Shaping a nanobody against a biotin carboxyl carrier protein

A binder at this site must cover greasy methionine side chains while satisfying the charged residues and exposed strand backbone beside them. The target is the biotin carboxyl carrier protein subunit of a bacterial acetyl-CoA carboxylase. All structures and binding changes here are a computer model's judgments of predicted interfaces, not measurements.

Target sequence: MEGETATVGGKSYTVQISGLAMTAAAPTPTPSGPAAPAAVEAGAGAVLAIMPGKIVRVMVKPGQQVKEGDPVCVLEAMKMENELHARQSGTVRAVHVKPGDDVEKDQVLVEIE

Starting nanobody: QVKLEESGGGLVQAGGSLRLSCAASGRTSSIANDGWFRQTPGKERELVAAIRVRDGRTHYADSVKGRFTISRDNAKSTVYLQMNSLKPEDTAVYYCAALDNYYYNEYWGPGTQVTVSS

Structure prediction before any mutation:
């Protein structure tokens, strides 16, 4: 269904393309800043956004050891804070988000290896 | 996987009541939030009510506050939406949804029609 004027994912896209980081480069020139955050390939232990929302807190740092089930970050979804948990033990490789960031479904938030 | 199935929809007169149920089956232990959404033709799904499994905290859309109540039977992994004082404007397909904070998935039921006649 989705063309240049159609809505995707339950929000209007005709006026706000910058909020869709997984979208290929914007059709119009952007300021000198990056057009969109680089997509990060999900690893087995990556923590992903369940649905579009906003990051409330990040509870881990690069280099930190975590265990399976540990809370990693908090995503606001369904108008509620949702703790996202590590699905494997390991070392935090990277943290790609900070409090206040808007995220999209399946966006990689934290890498654990 | 988690499978969700709604029941309890149907036709009701304005001012009446319905109770929707959403049964979750499969690997339900990591469901952290449940919600009810509704959608009318040509519009986006809108959140109606949500409940957090851990502590039972709820949220309601302004349009349904005081009329709708979400609840959850944790032993059965079943979520309910009690809809009272129904209005024609409540007519929609109602979907239950569940968020899994461990496998990072959202699950949706197939939807149940609620029709409120004047």
């Amino acid at each position: 269904m989705e063309g240049e004027t159609a809505t995707v994912g339950g929000k209007s896209y005709t006026v706000q393309i910058s909020g869709l980081a997984m979208t290929a480069a914007a059709p119009t020139p952007t300021p000198s800043g990056p057009a969109a955050p680089a997509a990060v390939e999900a690893g087995a232990g990556a923590v992903l956004a369940i649905m579009p929302g906003k990051i409330v807190r990040v509870m881990v740092k690069p280099g930190q050891q975590v265990k399976e089930g540990d809370p990693v970050c908090v995503l606001e979804a369904m108008k509620m804070e949702n703790e996202l948990h590590a699905r494997q033990s390991g070392t935090v490789r990277a943290v790609h988000v900070k409090p206040g960031d808007d995220v999209e479904k399946d966006q990689v938030l934290v890498e654990i290896e | 996987q988690v499978k969700l199935e709604e029941s309890g929809g149907g036709l009701v007169q304005a001012g009446g009541s319905l109770r929707l149920s959403c049964a979750a089956s499969g690997r339900t232990s990591s469901i952290a939030n449940d919600g009810w959404f509704r959608q009318t033709p040509g519009k986006e799904r809108e959140l109606v009510a949500a409940i957090r499994v851990r502590d039972g905290r709820t949220h309601y859309a302004d349009s349904v506050k005081g009329r709708f109540t979400i609840s959850r039977d944790n032993a059965k992994s079943t979520v309910y939406l009690q809809m009272n004082s129904l209005k024609p404007e409540d007519t929609a397909v109602y979907y239950c949804a569940a968020l899994d904070n461990y496998y990072y998935n959202e699950y949706w039921g197939p939807g149940t029609q609620v029709t409120v006649s004047s």

Numbering runs sequentially along each chain, without an antibody scheme. Changed residues always belong to the binder, and each design is built on and compared with the running best.

1. What happens on changing Tyr102 to Ala, removing a CDR3 ring that lies against target Glu68 and Arg87 and hydrogen bonds to Glu68 and the Arg87 backbone? Result: Predicted affinity falls sharply, and no reliable pose emerges. A methyl group probably cannot replace the ring's broad contact.

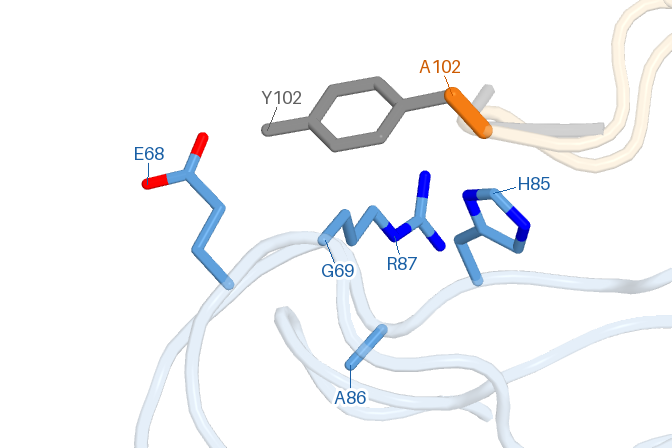
Tyr102 to Ala, overlaid on the earlier pose near target Glu68 and Arg87, with the old side chain gray, the new one orange and target residues blue. These views use one predicted model apiece and draw its polar contacts as dashes; only those that persist from model to model count as bonds in the text.

2. How do Ala32 to Ser and Glu106 to Asp fare together? In CDR1, Ala32 has no lasting contact; in CDR3, Glu106 packs and forms a salt bridge with target Lys105. Result: Predicted affinity rises sharply, and both changes enter the running best. Ser32 grazes target Asn82, Asp106 keeps the bridge, and binder Arg52 gains contact with target Met80. A shorter acid may hold the bridge with less flexibility, but neither change can be credited alone.

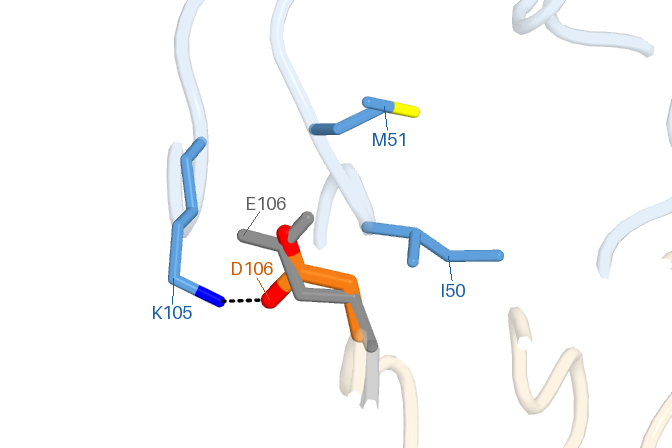
Glu106 to Asp, near target Ile50, Met51 and Lys105.

3. What follows from Tyr104 to Met, where the CDR3 tyrosine rests on target Val47, Leu48 and Arg87 and hydrogen bonds to the His85 backbone? Result: The change is predicted to diminish binding greatly. Methionine keeps the packing and reaches target Ile50, but loses the hydrogen bond. Binder residues 101 and 102 also lose bonds to the target backbone, suggesting that the tyrosine braces the loop.

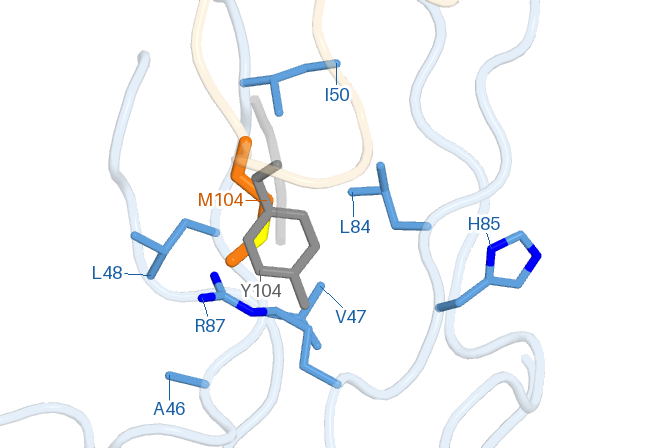
Tyr104 to Met, near target Val47, Leu48, Ile50, His85 and Arg87.

4. What does Asn33 to Ser do to a CDR1 position that hydrogen bonds to target Asn82? Result: It is predicted to boost binding and joins the running best. Serine makes the same bond, so contacts alone do not explain the gain; a compact hydroxyl side chain may fit more easily.

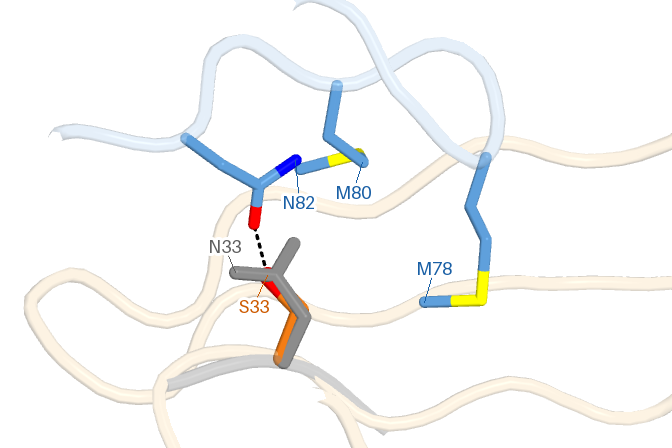
Asn33 to Ser, near target Met78, Met80 and Asn82.

5. What about Ser32 to His with Asp106 to Met, given that the serine grazes target Asn82 and the aspartate pairs with target Lys105? Result: Predicted affinity falls steeply. His32 packs and hydrogen bonds with Asn82, and Met106 meets target Met51 and Met78, but the salt bridge disappears, as do backbone bonds from binder residues 101 and 102. The new packing apparently cannot repay these losses, though either change could be responsible.

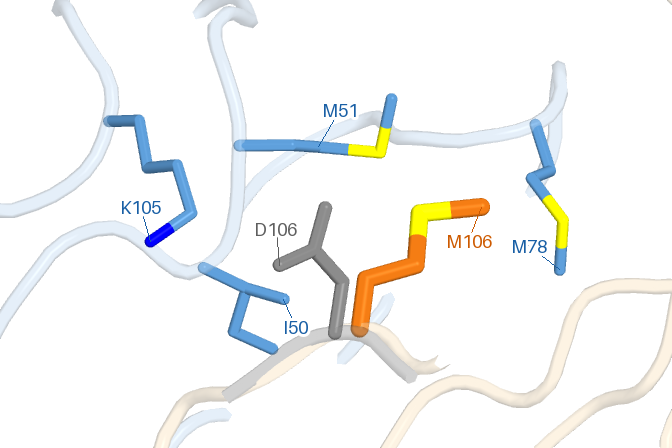
Asp106 to Met, near target Met51, Met78 and Lys105.

6. How does Asn101 to Pro affect CDR3? The asparagine touches target Leu84, bonds to the Glu83 backbone and pairs its own backbone with that of His85. Result: Predicted affinity falls a long way. Proline only brushes target Ile50 and Leu84, and hydrogen bonds from binder Ser33, Arg52 and Tyr102 vanish too. Its constrained backbone lacks an amide hydrogen, which probably prevents pairing with the target strand.

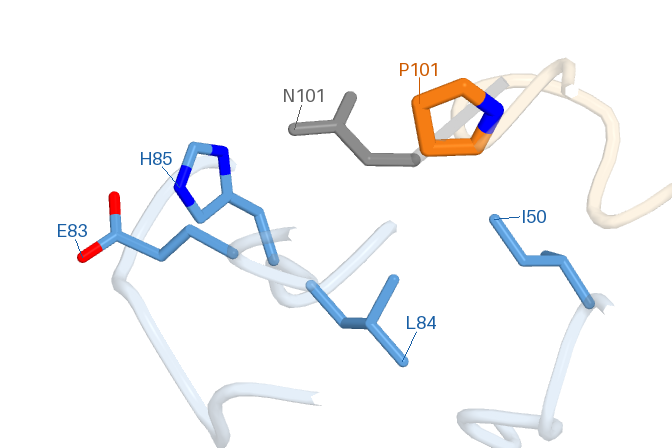
Asn101 to Pro, near target Ile50, Glu83, Leu84 and His85.

7. What comes of Arg57 to Leu with Tyr104 to Lys? Arg57 in CDR2 leans on target Met80, while Tyr104 covers target Val47 and Leu48 and bonds to the His85 and Arg87 backbones. Result: The pair is predicted to diminish binding severely, leaving no trustworthy pose. Lysine may suit the greasy patch and nearby Arg87 poorly, although its effect cannot be separated from the leucine's.

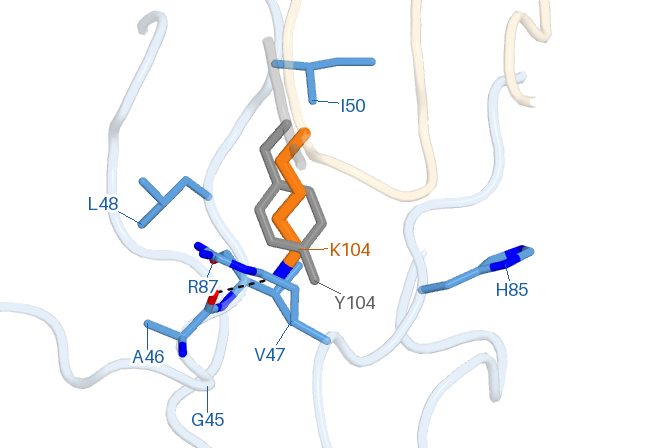
Tyr104 to Lys, near target Val47, Leu48, His85 and Arg87.

8. Where do Ser33 to Thr and Asn101 to Gly lead? Ser33 bonds to target Asn82, and Asn101 contacts target Glu83, Leu84 and His85. Result: Predicted affinity rises, making this the running best. In a shifted pose, Thr33 keeps its bond and nestles against target Met78 and Met80, while Gly101 retains only the His85 backbone pairing. Binder Ser32 now bonds to Asn82, and binder Arg54 forms a salt bridge with Glu83. Threonine's methyl plausibly suits the methionines, but glycine may also contribute.

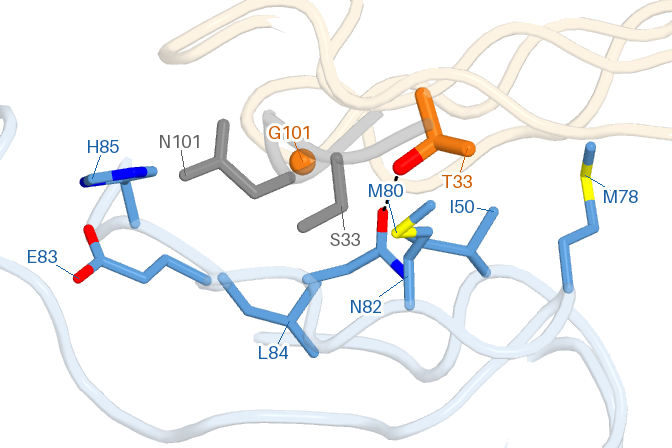
Asn101 to Gly and Ser33 to Thr, near target Met78, Met80, Asn82, Glu83 and His85.

9. How does the binder respond to Asp100 to Asn with Tyr104 to His? Asp100 skims target Ile50; Tyr104 has its packing and its bond to the target His85 backbone. Result: Predicted affinity falls. Asn100 still skims Ile50, and His104 keeps the bond while adding others to target Leu48 and Arg87. However, the pose moves, and binder Arg54 and Tyr102 lose target Glu83 and Glu68, respectively. Those losses may outweigh the local gains.

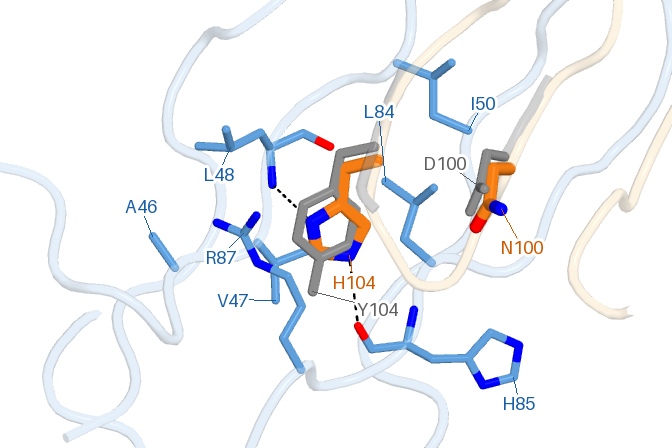
Tyr104 to His and Asp100 to Asn, near target Leu48, Ile50, His85 and Arg87.

10. What is the effect of Asp34 to Arg, reversing a CDR1 charge that only grazes target Met78? Result: Predicted affinity holds about steady, and the running best stands. The pose shifts and binder Ala97 meets Met78, but arginine stays just as peripheral. Charge probably matters little without a partner.

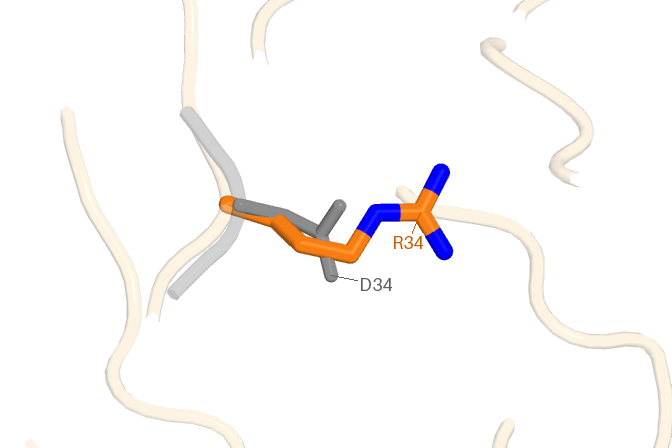
Asp34 to Arg, with no target residue close enough to draw.

11. What if CDR2 takes Arg52 to Tyr and His59 to Glu? Arg52 lies along target Met80 and bonds to the Glu81 backbone, while His59 rests on target Lys79. Result: Predicted affinity falls drastically, with no dependable pose. Tyrosine may be unable to mimic arginine's reach and bonding, but the glutamate could share the blame.

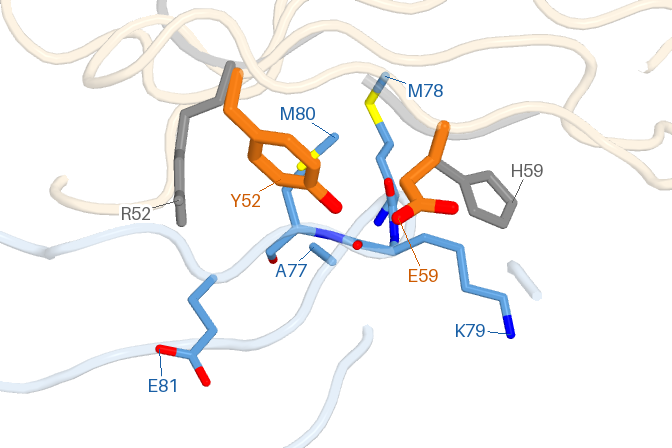
Arg52 to Tyr and His59 to Glu, overlaid on the earlier pose near target Lys79, Met80 and Glu81.

12. How do Leu99 to Ile and Tyr104 to Phe play out in CDR3? Leu99 sits among target Ile50, Met51, Ala77 and Met78, and Tyr104 bonds to the target His85 backbone. Result: Together they are predicted to diminish binding. The pose shifts, Ile99 trades Ala77 for target Asn82, and Phe104 packs without the hydrogen bond. Binder Asn105 also loses its bond to target Lys105. Altered branching, the missing hydroxyl or both may be responsible.

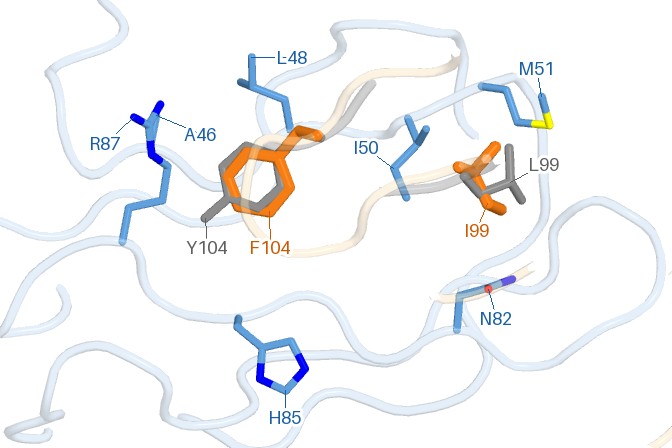
Tyr104 to Phe and Leu99 to Ile, near target Leu48, Ile50, Met51, His85 and Arg87.

13. What about Gly101 to Tyr with Tyr102 to Phe? Gly101 pairs with the target His85 backbone; Tyr102 packs against target Glu68 and Arg87 and bonds to Glu68. Result: Predicted affinity is essentially unchanged, so neither is kept. In a shifted pose, Tyr101 preserves the pairing and covers target Leu84 and His85, while Phe102 keeps only the packing. Binder Arg54 loses its salt bridge. The ring at 102 seems more important than its hydroxyl, unless Tyr101 compensates.

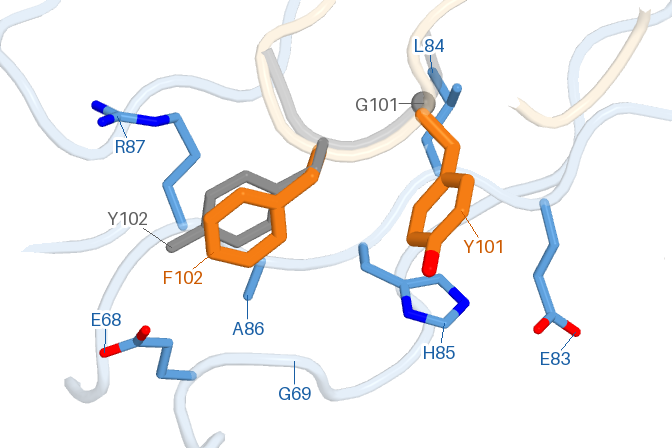
Tyr102 to Phe and Gly101 to Tyr, near target Glu68, Leu84, His85 and Arg87.

14. What follows from Asp34 to Tyr and Leu99 to Phe, when Asp34 grazes target Met78 and Leu99 fills the nonpolar patch around it? Result: Predicted affinity falls sharply. Tyr34 finds no steady partner, and Phe99 loses target Ile50 and Ala77. As the pose moves, binder Ser32, Thr33 and Leu47 each give up contact. The added bulk of either ring may disturb the fit.

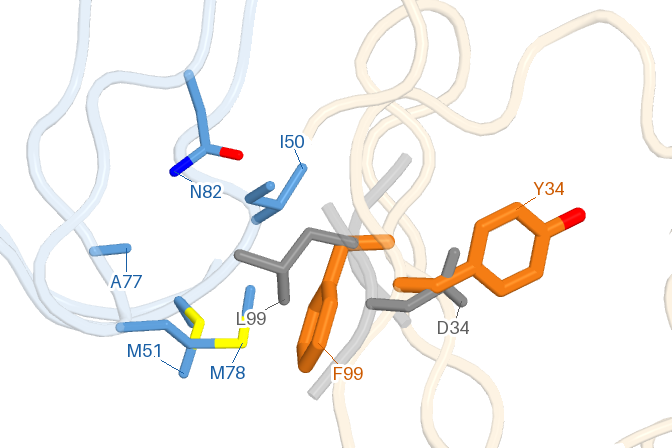
Leu99 to Phe and Asp34 to Tyr, near target Ile50, Met51, Ala77 and Met78.

15. What does Gly101 to Ser do where glycine offers only backbone pairing with target His85? Result: Predicted affinity stays level, and glycine remains. Serine keeps the pairing, touches target Leu84 and bonds to the Glu83 backbone, while binder Arg54 loses its bridge to Glu83. These effects may cancel.

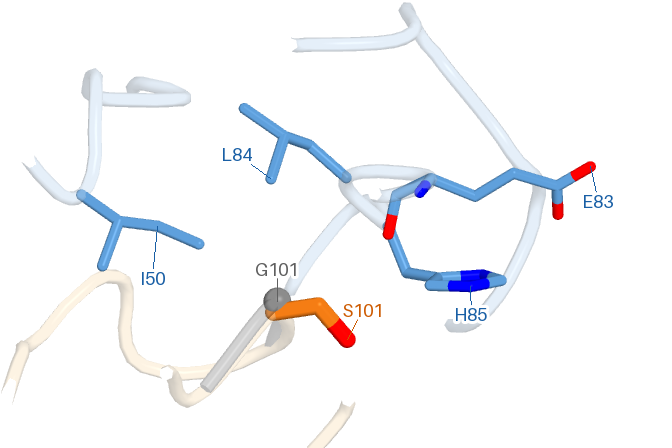
Gly101 to Ser, near target Glu83, Leu84 and His85.

16. How do Gly101 to Asn and Asn105 to Lys fare? Gly101 pairs with target His85, and binder Asn105 hydrogen bonds to target Lys105. Result: Predicted affinity hardly moves, leaving the running best in place. Asn101 keeps the pairing and regains target Glu83 and Leu84, the new lysine merely brushes target Ile50, and binder Arg54 loses its bridge. Neither that bridge nor the Asn105 bond appears essential.

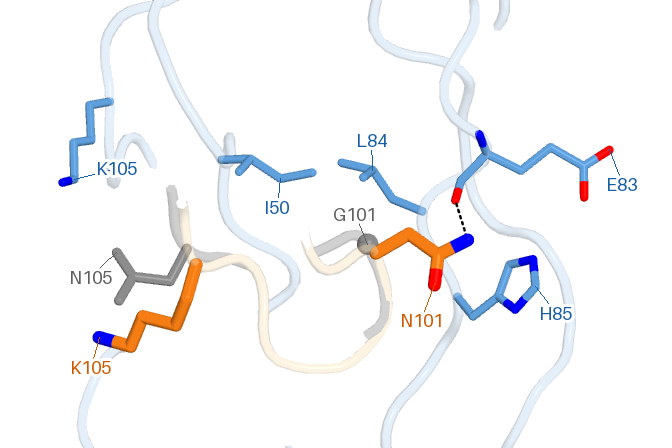
Gly101 to Asn and Asn105 to Lys, near target Ile50, Glu83, His85 and Lys105.

17. What happens with Arg52 to Phe and Asn105 to Phe? Arg52 contacts target Met80 and the Glu81 backbone, and binder Asn105 bonds to target Lys105. Result: The pair is predicted to diminish binding greatly, and no credible pose is found. Neither ring can supply the former hydrogen bonds. Position 105 tolerated lysine, so losing Arg52 is the likelier cause, though this remains an inference.

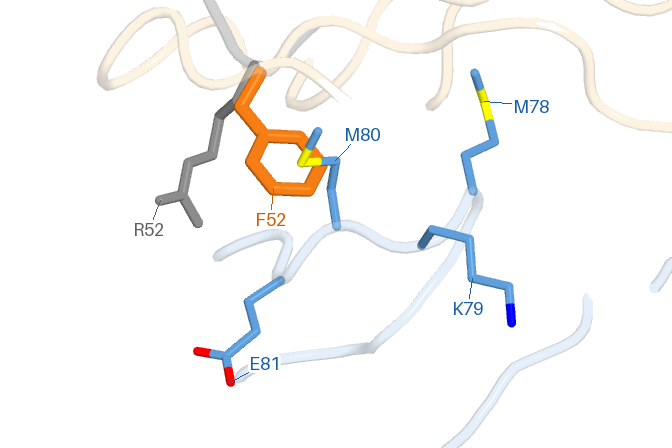
Arg52 to Phe, overlaid on the earlier pose near target Met78, Met80 and Glu81.

The overall best is design 8, which differs from the start by Ala32 to Ser, Asn33 to Thr, Asn101 to Gly and Glu106 to Asp. Its interface is confidently modelled, and its predicted affinity is far above the starting design's.

Final nanobody: QVKLEESGGGLVQAGGSLRLSCAASGRTSSISTDGWFRQTPGKERELVAAIRVRDGRTHYADSVKGRFTISRDNAKSTVYLQMNSLKPEDTAVYYCAALDGYYYNDYWGPGTQVTVSS

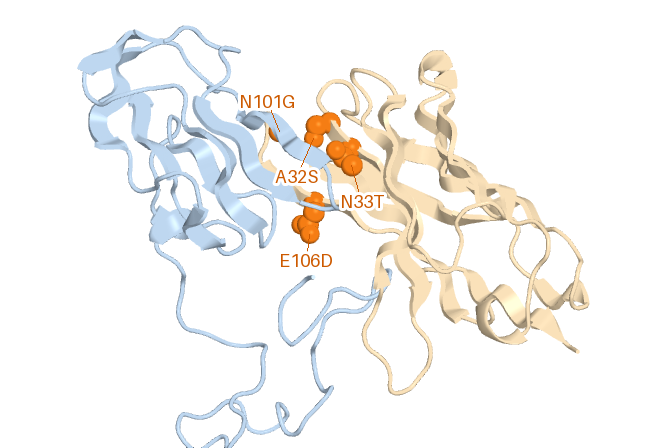
The final complex, with the target pale blue, the binder pale orange and side chains that differ from the start as orange spheres.

The predictions favor a binder that surrounds the target's methionines snugly. Binder Leu99 and framework Phe37 and Leu47 cover target Met78, while small hydroxyl residues at binder 32 and 33 bond to target Asn82. Binder Arg52 lies along target Met80 and bonds to the Glu81 backbone.

Along the target strand, they favor a backbone at binder 101 that can pair with His85, with considerable freedom of side chain. They also favor an aromatic ring at 102 against target Glu68 and Arg87, tyrosine at 104 over target Val47 and Leu48, and a short acid at 106 facing target Lys105.

They disfavor proline at 101, alanine at 102 and every tested replacement of Tyr104. Rings at 52 and substitutes for Leu99 or Asp106 also fare poorly, though only tested alongside other changes. Extra local contacts offer little predicted benefit when bonds elsewhere are lost.